# Designing a minibinder for a Verrucomicrobiota response regulator receiver

The target is a response regulator receiver from Verrucomicrobiota.

Target sequence: MAKILIADDEESVLEVVKRILAVDGHEVIEARDGEEAIRKIRTEKPAVALIDLFMPRKEGLETIMQLRKTCPELKIIAVSGGNPTHGMSFLEMATRLGAHRTMAKPFSMEDLRSTIAELLAEGA

Starting binder: PPSDEEKRFRREADEVLEEFLEALREVKSPDERRRLLRFARSILREMKKMGKADRIVKRFLEAQ

Backbone model:
């Protein structure tokens, strides 16, 4: 069991992630934008954060870059929906800028659970 | 002295920003262009916090 933060402005995504992670008994902390995510990460100190790249007010990529510098112990999963723009992968760029894993939406229960398990096992 | 971590971050941010700027030359869709610009702006904001106002900032302004 661990604390997991999900930052996404889509309510349906938040609900799905909460349901999936409840299977393994994880505590889920929700955030609707990057500023809220950073605030809650600072106070709740989750082990893993899922950060949607297309959030309002503070972009997910900016959030990831900031968290990489201020919270180096945090494991970050970058999340994105939609298709690449001109072959450009925003998820690949998120990895280059600090994300430890990436996931495209829609994501499967199996993929999410196994990715989190892998990151928690790397926790040292 | 600059940390190895900060040097790697600086290099990756410069490279990713250059890739966004290159994509902006080719993209025609307003939605795709807006998305690319938002990401480029995010990288620039973080780079400015590190005191970098180099040729990359100039190229971003030119791409607007």
């Amino acid at each position: 069991m661990a604390k997991i933060l999900i930052a996404d402005d889509e309510e349906s995504v938040l609900e799905v992630v909460k349901r999936i992670l409840a299977v393994d008994g994880h505590e889920v902390i929700e955030a609707r934008d990057g500023e809220e995510a950073i605030r809650k990460i600072r106070t709740e100190k989750p082990a893993v954060a899922l950060i949607d790249l297309f959030m309002p007010r503070k972009e997910g990529l900016e959030t990831i870059m900031q968290l990489r510098k201020t919270c180096p112990e945090l494991k970050i999963i970058a999340v994105s929906g939609g298709n690449p723009t001109h072959g450009m992968s925003f998820l690949e760029m998120a990895t280059r800028l600090g994300a430890h894993r990436t996931m495209a939406k829609p994501f499967s229960m199996e993929d999410l659970r196994s990715t989190i398990a892998e990151l928690l096992a790397e926790g040292a | 002295p600059p940390s190895d971590e900060e040097k790697r971050f600086r290099r990756e941010a410069d490279e990713v920003l250059e890739e966004f700027l290159e994509a902006l030359r080719e993209v025609k869709s307003p939605d795709e262009r807006r998305r690319l610009l938002r990401f480029a702006r995010s990288i620039l904001r973080e780079m400015k916090k590190m005191g970098k106002a180099d040729r990359i900032v100039k190229r971003f302004l030119e791409a607007q």

All structures and binding outcomes here are computed, and none has been checked by experiment.

## Trial 1

Problem: What happens when the binder's Glu5 goes to Gln, Val27 to Pro and Lys49 to Arg?

Solution: Predicted affinity holds about level. These mutations remove a charge from helix 1, stiffen a loop and keep a positive charge in helix 2, but neither design is placed reliably on the target. The start remains the running best.

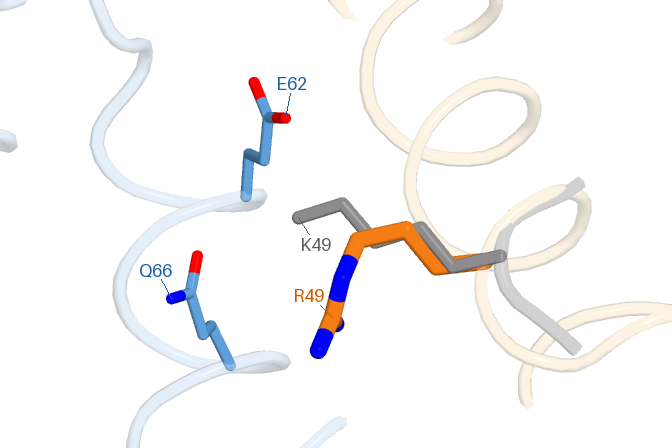
The binder's Lys49 to Arg near target Glu62 and Gln66, with the old side chain gray, the new one orange and target residues blue. The close-ups each come from a single predicted structure, whose polar contacts are dashed; some don't hold up in repeat predictions, and the text doesn't count them.

## Trial 2

Problem: How does the binder fare with Val27 to Glu in the loop and Glu46 to Asp in helix 2?

Solution: It ranks worse, and both are dropped. One adds a charge and the other shortens an acid, but with the binding position still uncertain, contacts cannot explain the result.

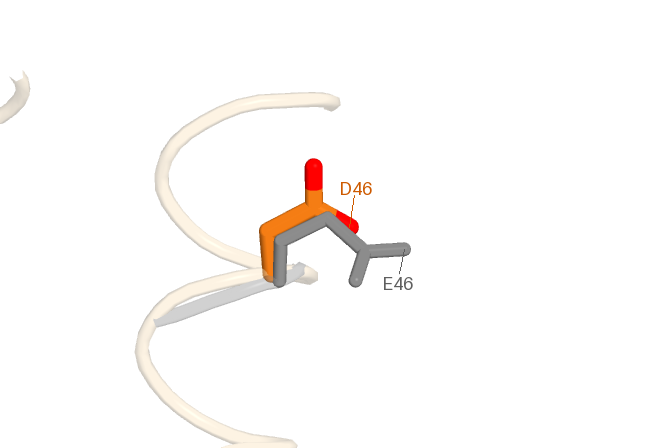
Glu46 to Asp, with the old binder overlaid on the new pose and no target residue near enough to draw.

## Trial 3

Problem: Does Arg45 to Lys, in the binder's helix 2, make a difference?

Solution: The ranking hardly moves. The positive charge is preserved and the docking stays unresolved, so the start is retained.

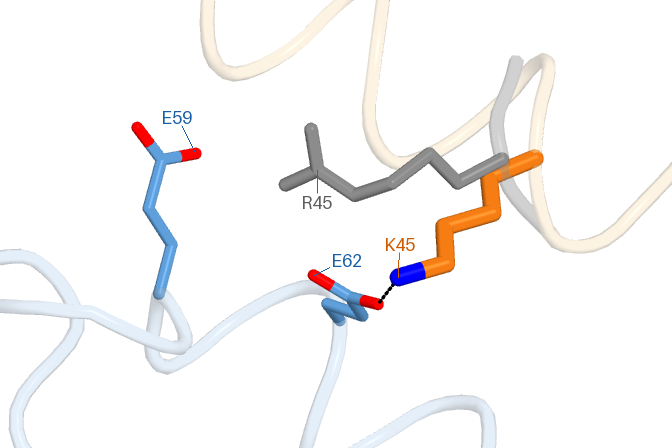
Arg45 to Lys, with target Glu59 and Glu62.

## Trial 4

Problem: What follows from Phe20 to His in binder helix 1, with Arg35 to Tyr and Arg38 to Lys in helix 2?

Solution: Predicted affinity falls. Position 20 becomes more polar and position 35 trades charge for a ring, yet no dependable interface emerges to show which matters. None is kept.

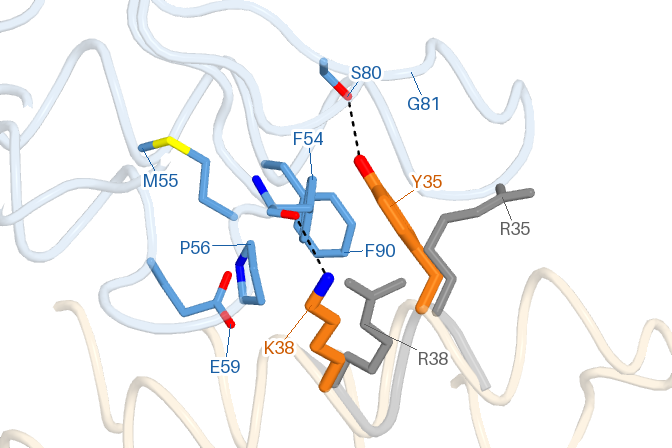
Arg35 to Tyr and Arg38 to Lys near target Phe54, Glu59 and Phe90, with the old binder overlaid on the new pose.

## Trial 5

Problem: What do larger rings do, with the binder's Phe20 to Trp and Lys49 to Tyr?

Solution: This pair ranks worse and is discarded. The added aromatic surface does not settle the binder on the target, leaving no trustworthy contacts to interpret.

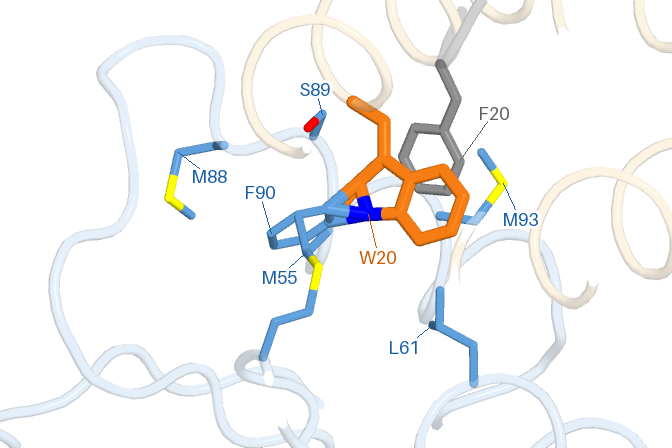
Phe20 to Trp, with target Leu61, Met88, Phe90 and Met93.

## Trial 6

Problem: Where do Lys28 to Glu in the loop, and Phe39 to Tyr and Glu46 to Gln in helix 2, leave the binder?

Solution: Predicted affinity falls, so the start stays. A charge is reversed, a hydroxyl added and an acid neutralized, but the placement is too uncertain to blame any one.

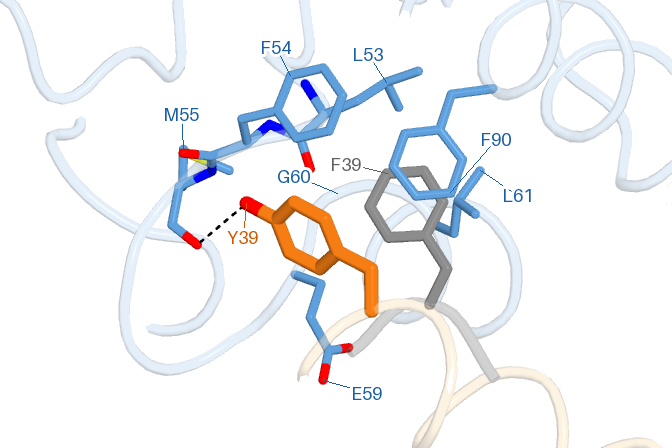
Phe39 to Tyr, with target Leu53, Phe54, Leu61 and Phe90.

## Trial 7

Problem: What is the effect of Ala13 to Leu in the binder's helix 1?

Solution: Predicted affinity rises, and this becomes the running best. The binder now takes a defined position, with Leu13 just grazing target Met65 and Leu97. Leucine may extend the nonpolar face toward these residues or steady the binder's own helices; such light contact hardly explains the gain alone.

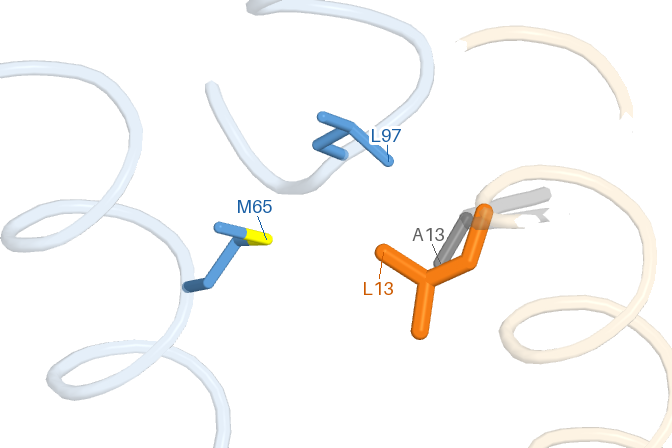
Ala13 to Leu, with target Met65 and Leu97.

## Trial 8

Problem: How does the binder's loop respond to Val27 to Lys?

Solution: The design ranks far worse, and valine stays. Val27 rests against target His86, whereas with lysine the whole binder loses its reliable placement. Glutamate here was also part of a losing trial, so charge may suit this spot poorly.

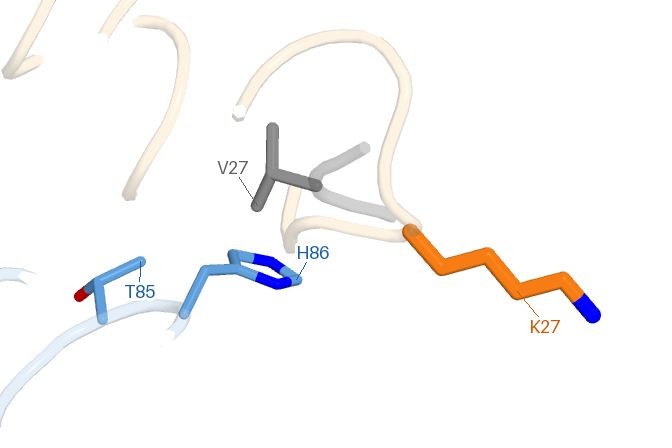
Val27 to Lys beside target Thr85 and His86, with the variant overlaid on the earlier design's pose.

## Trial 9

Problem: What comes of Phe20 to Leu together with Ala23 to Gln, both in binder helix 1?

Solution: The pair ranks better and joins the running best. Phe20 lay against target Leu61, Met88 and Phe90; the smaller Leu20 meets Met93 instead. Where Ala23 only brushed target His86 and Met88, Gln23 hydrogen-bonds to their backbones.

The binder's Glu19 leaves target Met93 and Arg96 to lie against Met88 and bond to its backbone. Binder Arg38 gains target Phe54, while binder Phe39 loses target Glu59. The smaller side chain may let polar neighbors reach the target's loop, though neither mutation is tested alone.

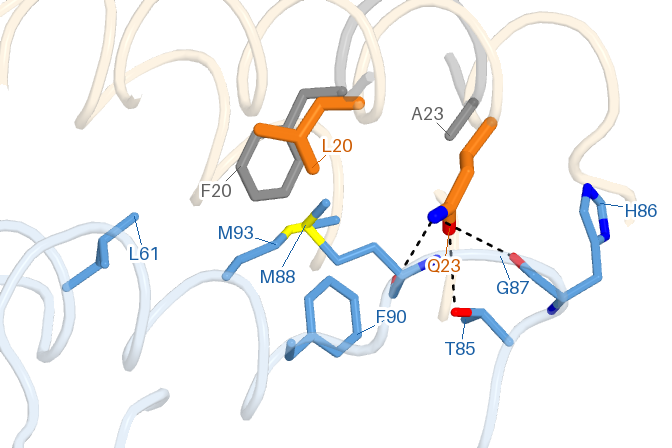
Phe20 to Leu and Ala23 to Gln, with target His86, Met88, Phe90 and Met93.

## Trial 10

Problem: What if the binder's helix 1 takes Phe9 to Ser and Glu19 to Asp?

Solution: Predicted affinity falls sharply, and both are rejected. Phe9 covers target Met65, Arg68 and Leu97, while serine makes no lasting contact. The salt bridge from binder Glu6 to target Arg68 also goes. Asp19 preserves glutamate's interactions with target Met88, so the missing ring is the likelier cause.

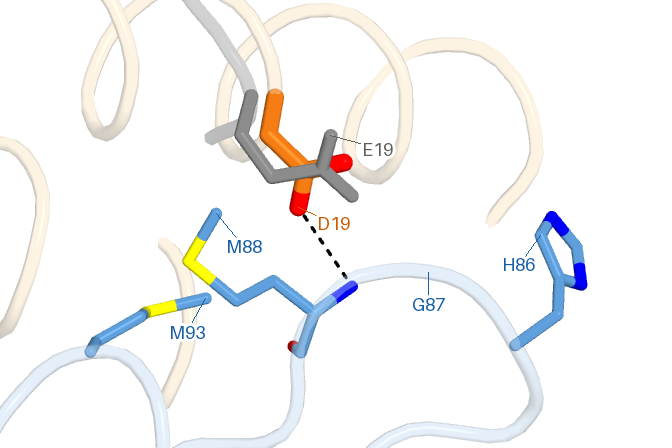
Glu19 to Asp, with target His86, Gly87, Met88 and Met93.

## Trial 11

Problem: How do Arg35 to Met and Ser42 to Ala play out in the binder's helix 2?

Solution: The ranking is essentially unchanged, and the running best stands. Met35 lies against target Phe54 and Phe90 as arginine does, and Ala42 keeps serine's contacts with target Leu61 and Glu62. Apparently neither the charge at 35 nor the hydroxyl at 42 is essential.

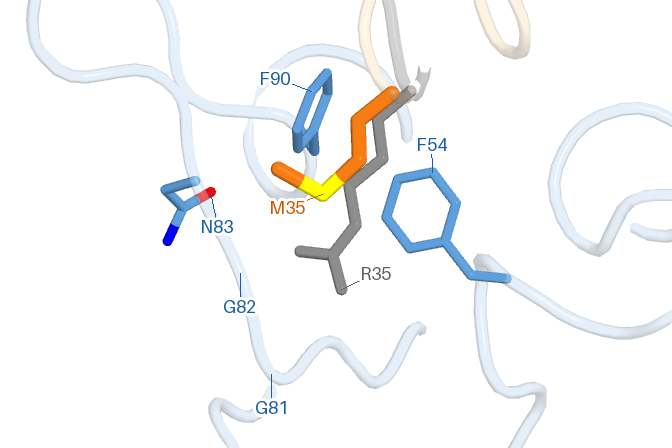
Arg35 to Met, with target Phe54, Gly81 and Phe90.

## Trial 12

Problem: What results from returning the binder's Leu20 to Phe while changing Ser42 to Thr?

Solution: The variant ranks far worse and is set aside. Phe20 adds target Leu61 and Phe90 to its Met93 contact. Thr42 keeps target Glu62, loses Leu61 and hydrogen-bonds to Glu59.

Elsewhere some contacts form, but binder Arg38 loses target Phe54 and binder Phe39 loses target Met93. The bulkier ring may displace helix 2, although threonine could share responsibility. New contacts can come at the expense of existing ones.

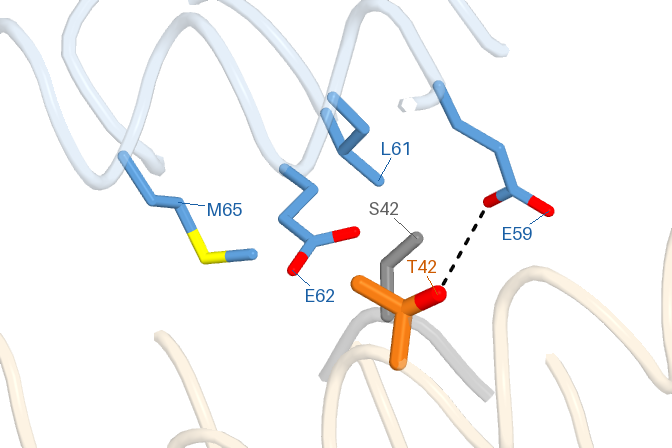
Ser42 to Thr, with target Glu59, Leu61, Glu62 and Met65.

## Trial 13

Problem: How does the binder take Val16 to Phe and Glu19 to Val in helix 1, plus Arg35 to Tyr in helix 2?

Solution: Predicted affinity falls steeply, and nothing is carried forward. In the running best, Val16 nestles against target Met93, Arg96 and Leu97, Glu19 bonds to the target's Met88 backbone, and Arg35 meets target Phe54 and Phe90. The variant cannot be placed with confidence. The rings may crowd the interface, and valine's side chain cannot hydrogen-bond, but these effects are not separable.

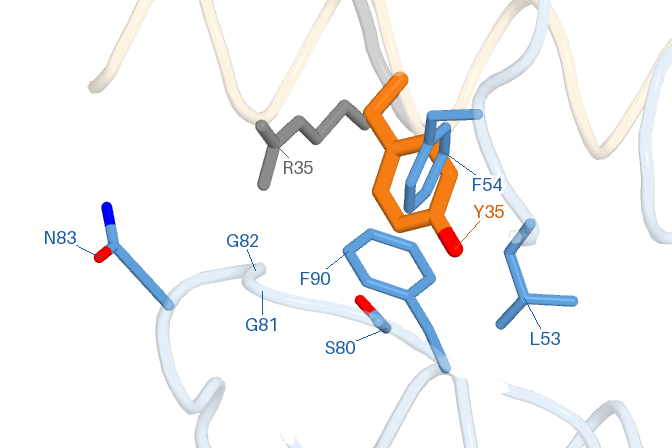
Arg35 to Tyr near target Phe54 and Phe90, with the variant overlaid on the earlier design's pose.

## Trial 14

Problem: What happens with Glu32 to Leu and Arg35 to Lys in binder helix 2, and Lys52 to Met in helix 3?

Solution: Predicted affinity rises, and all three enter the running best. Glu32 only skims target Thr85, whereas Leu32 sits against target Phe90, a natural partner for a nonpolar side chain. Lys35 retains target Phe54 and Phe90, and position 52 has no persistent target contact either way. An unfavorable closeness between binder Lys49 and target Lys58 also disappears. Leucine is a plausible contributor, but is not isolated.

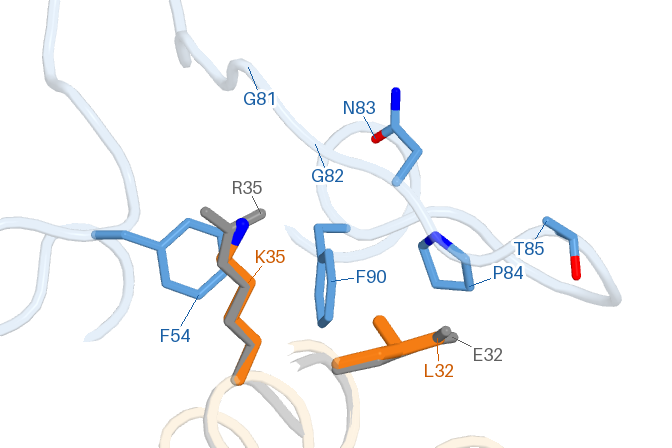
Glu32 to Leu and Arg35 to Lys, with target Phe54, Thr85 and Phe90.

## Trial 15

Problem: What does Phe39 to Met do in the binder's helix 2?

Solution: It ranks worse, so phenylalanine remains. Phe39 touches target Leu53, Phe54, Leu61, Phe90 and Met93; methionine keeps the others but misses Leu53. A broad, rigid ring probably fills this hydrophobic patch better than a flexible chain.

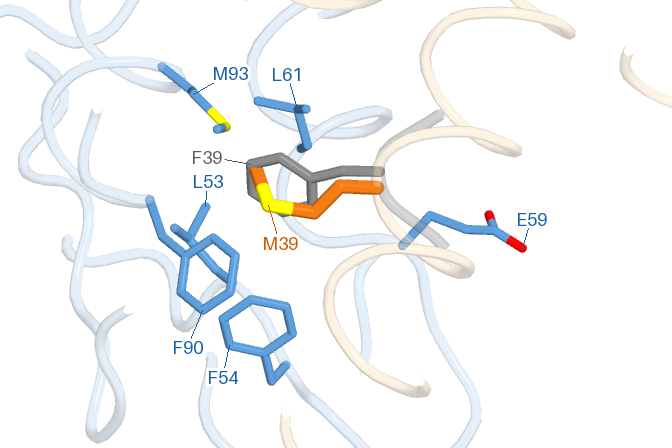
Phe39 to Met, with target Leu53, Phe54, Leu61, Phe90 and Met93.

## Trial 16

Problem: How do Ser42 to Val and Met50 to Glu, both in binder helix 2, compare with the running best?

Solution: They rank better and are adopted. In this design Ser42 touches only target Glu62, while Val42 also reaches Glu59 and Leu61. Met50 has no stable partner, but Glu50 forms a salt bridge with target Lys69.

Binder Phe9 also gains target Lys69, while binder Val16 and Ile43 lose target Arg96 and Leu97, respectively. Fuller packing, charge pairing or both may account for the improvement.

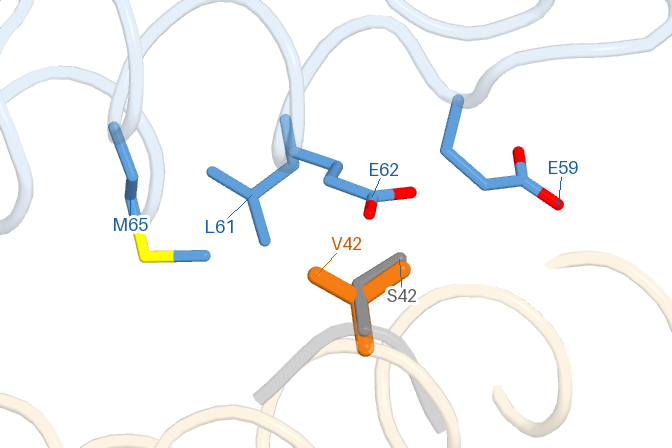
Ser42 to Val, with target Glu59, Leu61, Glu62 and Met65.

## Trial 17

Problem: What if two acids in binder helix 1 become aromatic, Glu15 to Tyr and Glu19 to Phe?

Solution: Predicted affinity falls a long way, and the acids stay. Glu15's salt bridge with target Arg96 gives way to a glancing tyrosine contact. Phe19 touches target Met88 and Met93 but loses the hydrogen bond to the Met88 backbone, as does binder Gln23. Extra nonpolar contact seems a poor substitute for these polar links.

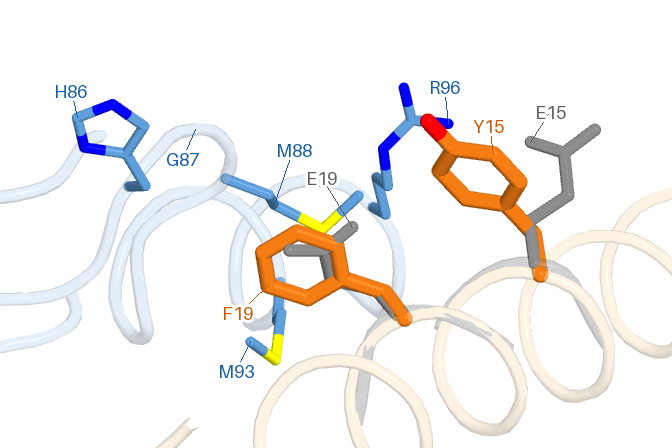
Glu15 to Tyr and Glu19 to Phe, with target Met88, Met93 and Arg96.

## Trial 18

Problem: How does Lys35 to Val fare in the binder's helix 2?

Solution: It ranks far worse and is not kept. Valine still meets target Phe54 and Phe90, but binder Arg38 loses Phe54. The binder's Glu19 and Gln23 release the target's Met88 backbone, turning to target Arg96 and His86, respectively. Since arginine, methionine and lysine are all accommodated, position 35 seems to need a long, flexible chain to keep the binder seated.

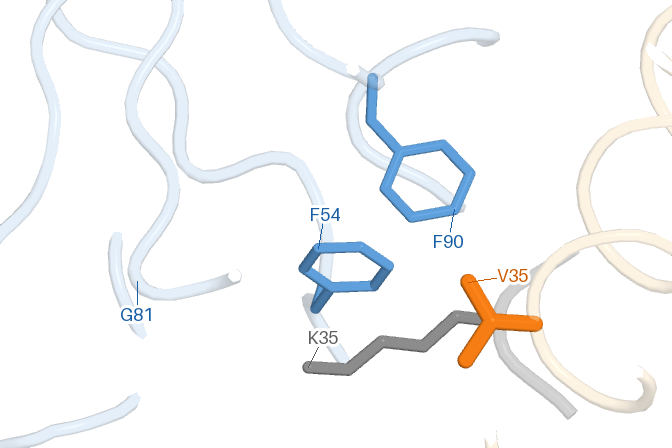
Lys35 to Val, with target Phe54, Gly81 and Phe90.

## Trial 19

Problem: What is the outcome of Leu20 to Met in the binder's helix 1?

Solution: Predicted affinity falls, and leucine is retained. Both side chains rest against target Met93, and binder Val16 even regains target Arg96, so the contacts do not explain the loss. Leucine's more compact shape may simply fit better.

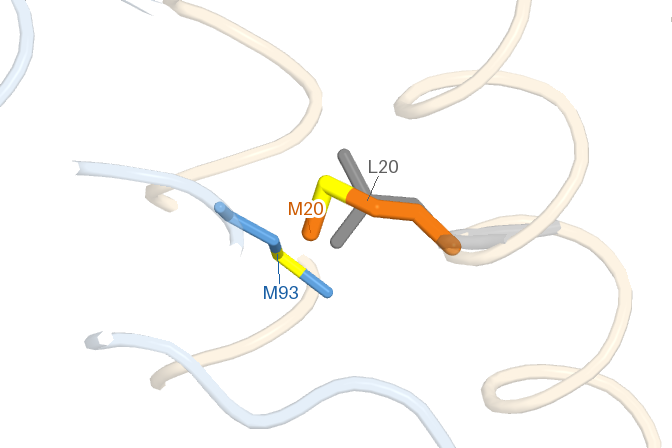
Leu20 to Met, with target Met93.

## What the target wants

The best design comes from trial 16. It ranks far better than the start and has a confidently predicted interface. It carries Ala13 to Leu, Phe20 to Leu, Ala23 to Gln, Glu32 to Leu, Arg35 to Lys, Ser42 to Val, Met50 to Glu and Lys52 to Met.

Final binder: PPSDEEKRFRRELDEVLEELLEQLREVKSPDLRRKLLRFARVILREMKKEGMADRIVKRFLEAQ

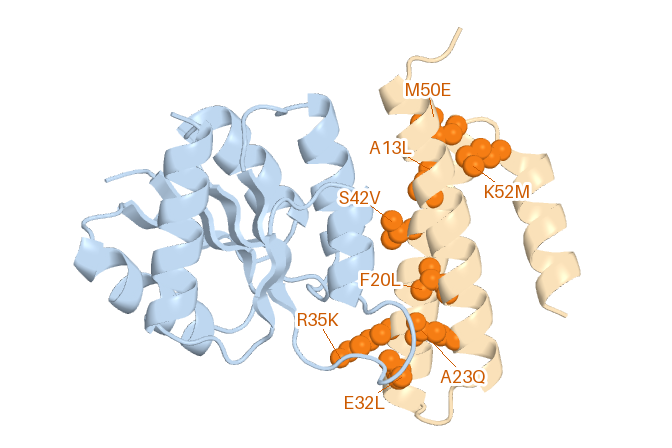
The final complex, with the target pale blue, the binder pale orange and side chains that differ from the start as orange spheres.

The predictions favor a hydrophobic center on two binder helices. In helix 1, aromatic Phe9 and aliphatic Leu13, Val16 and Leu20 together cover target Met65, Met93 and Leu97. In helix 2, the Phe39 ring fills the patch around target Leu53, Phe54, Leu61 and Phe90. Binder Leu32, Leu36 and the long Lys35 surround target Phe90, while binder Val42 and Ile43 meet target Leu61.

Around this center, the models favor matched polar groups. Binder Glu19 and Gln23 hydrogen-bond to the target's Met88 backbone. Binder Glu12 and Glu15 pair with target Arg96, and binder Glu46 and Glu50 with target Lys69. Binder Arg38 and Arg45 pair with target Glu59 and Glu62, respectively. Several of these roles rest on modeled contacts alone.

Single mutations argue against the binder having lysine at 27, valine at 35, or methionine at 20 or 39. Less directly, combined mutations warn against shrinking Phe9, placing rings at 16, 20 or 35, and replacing the acids at 15 and 19 with aromatics.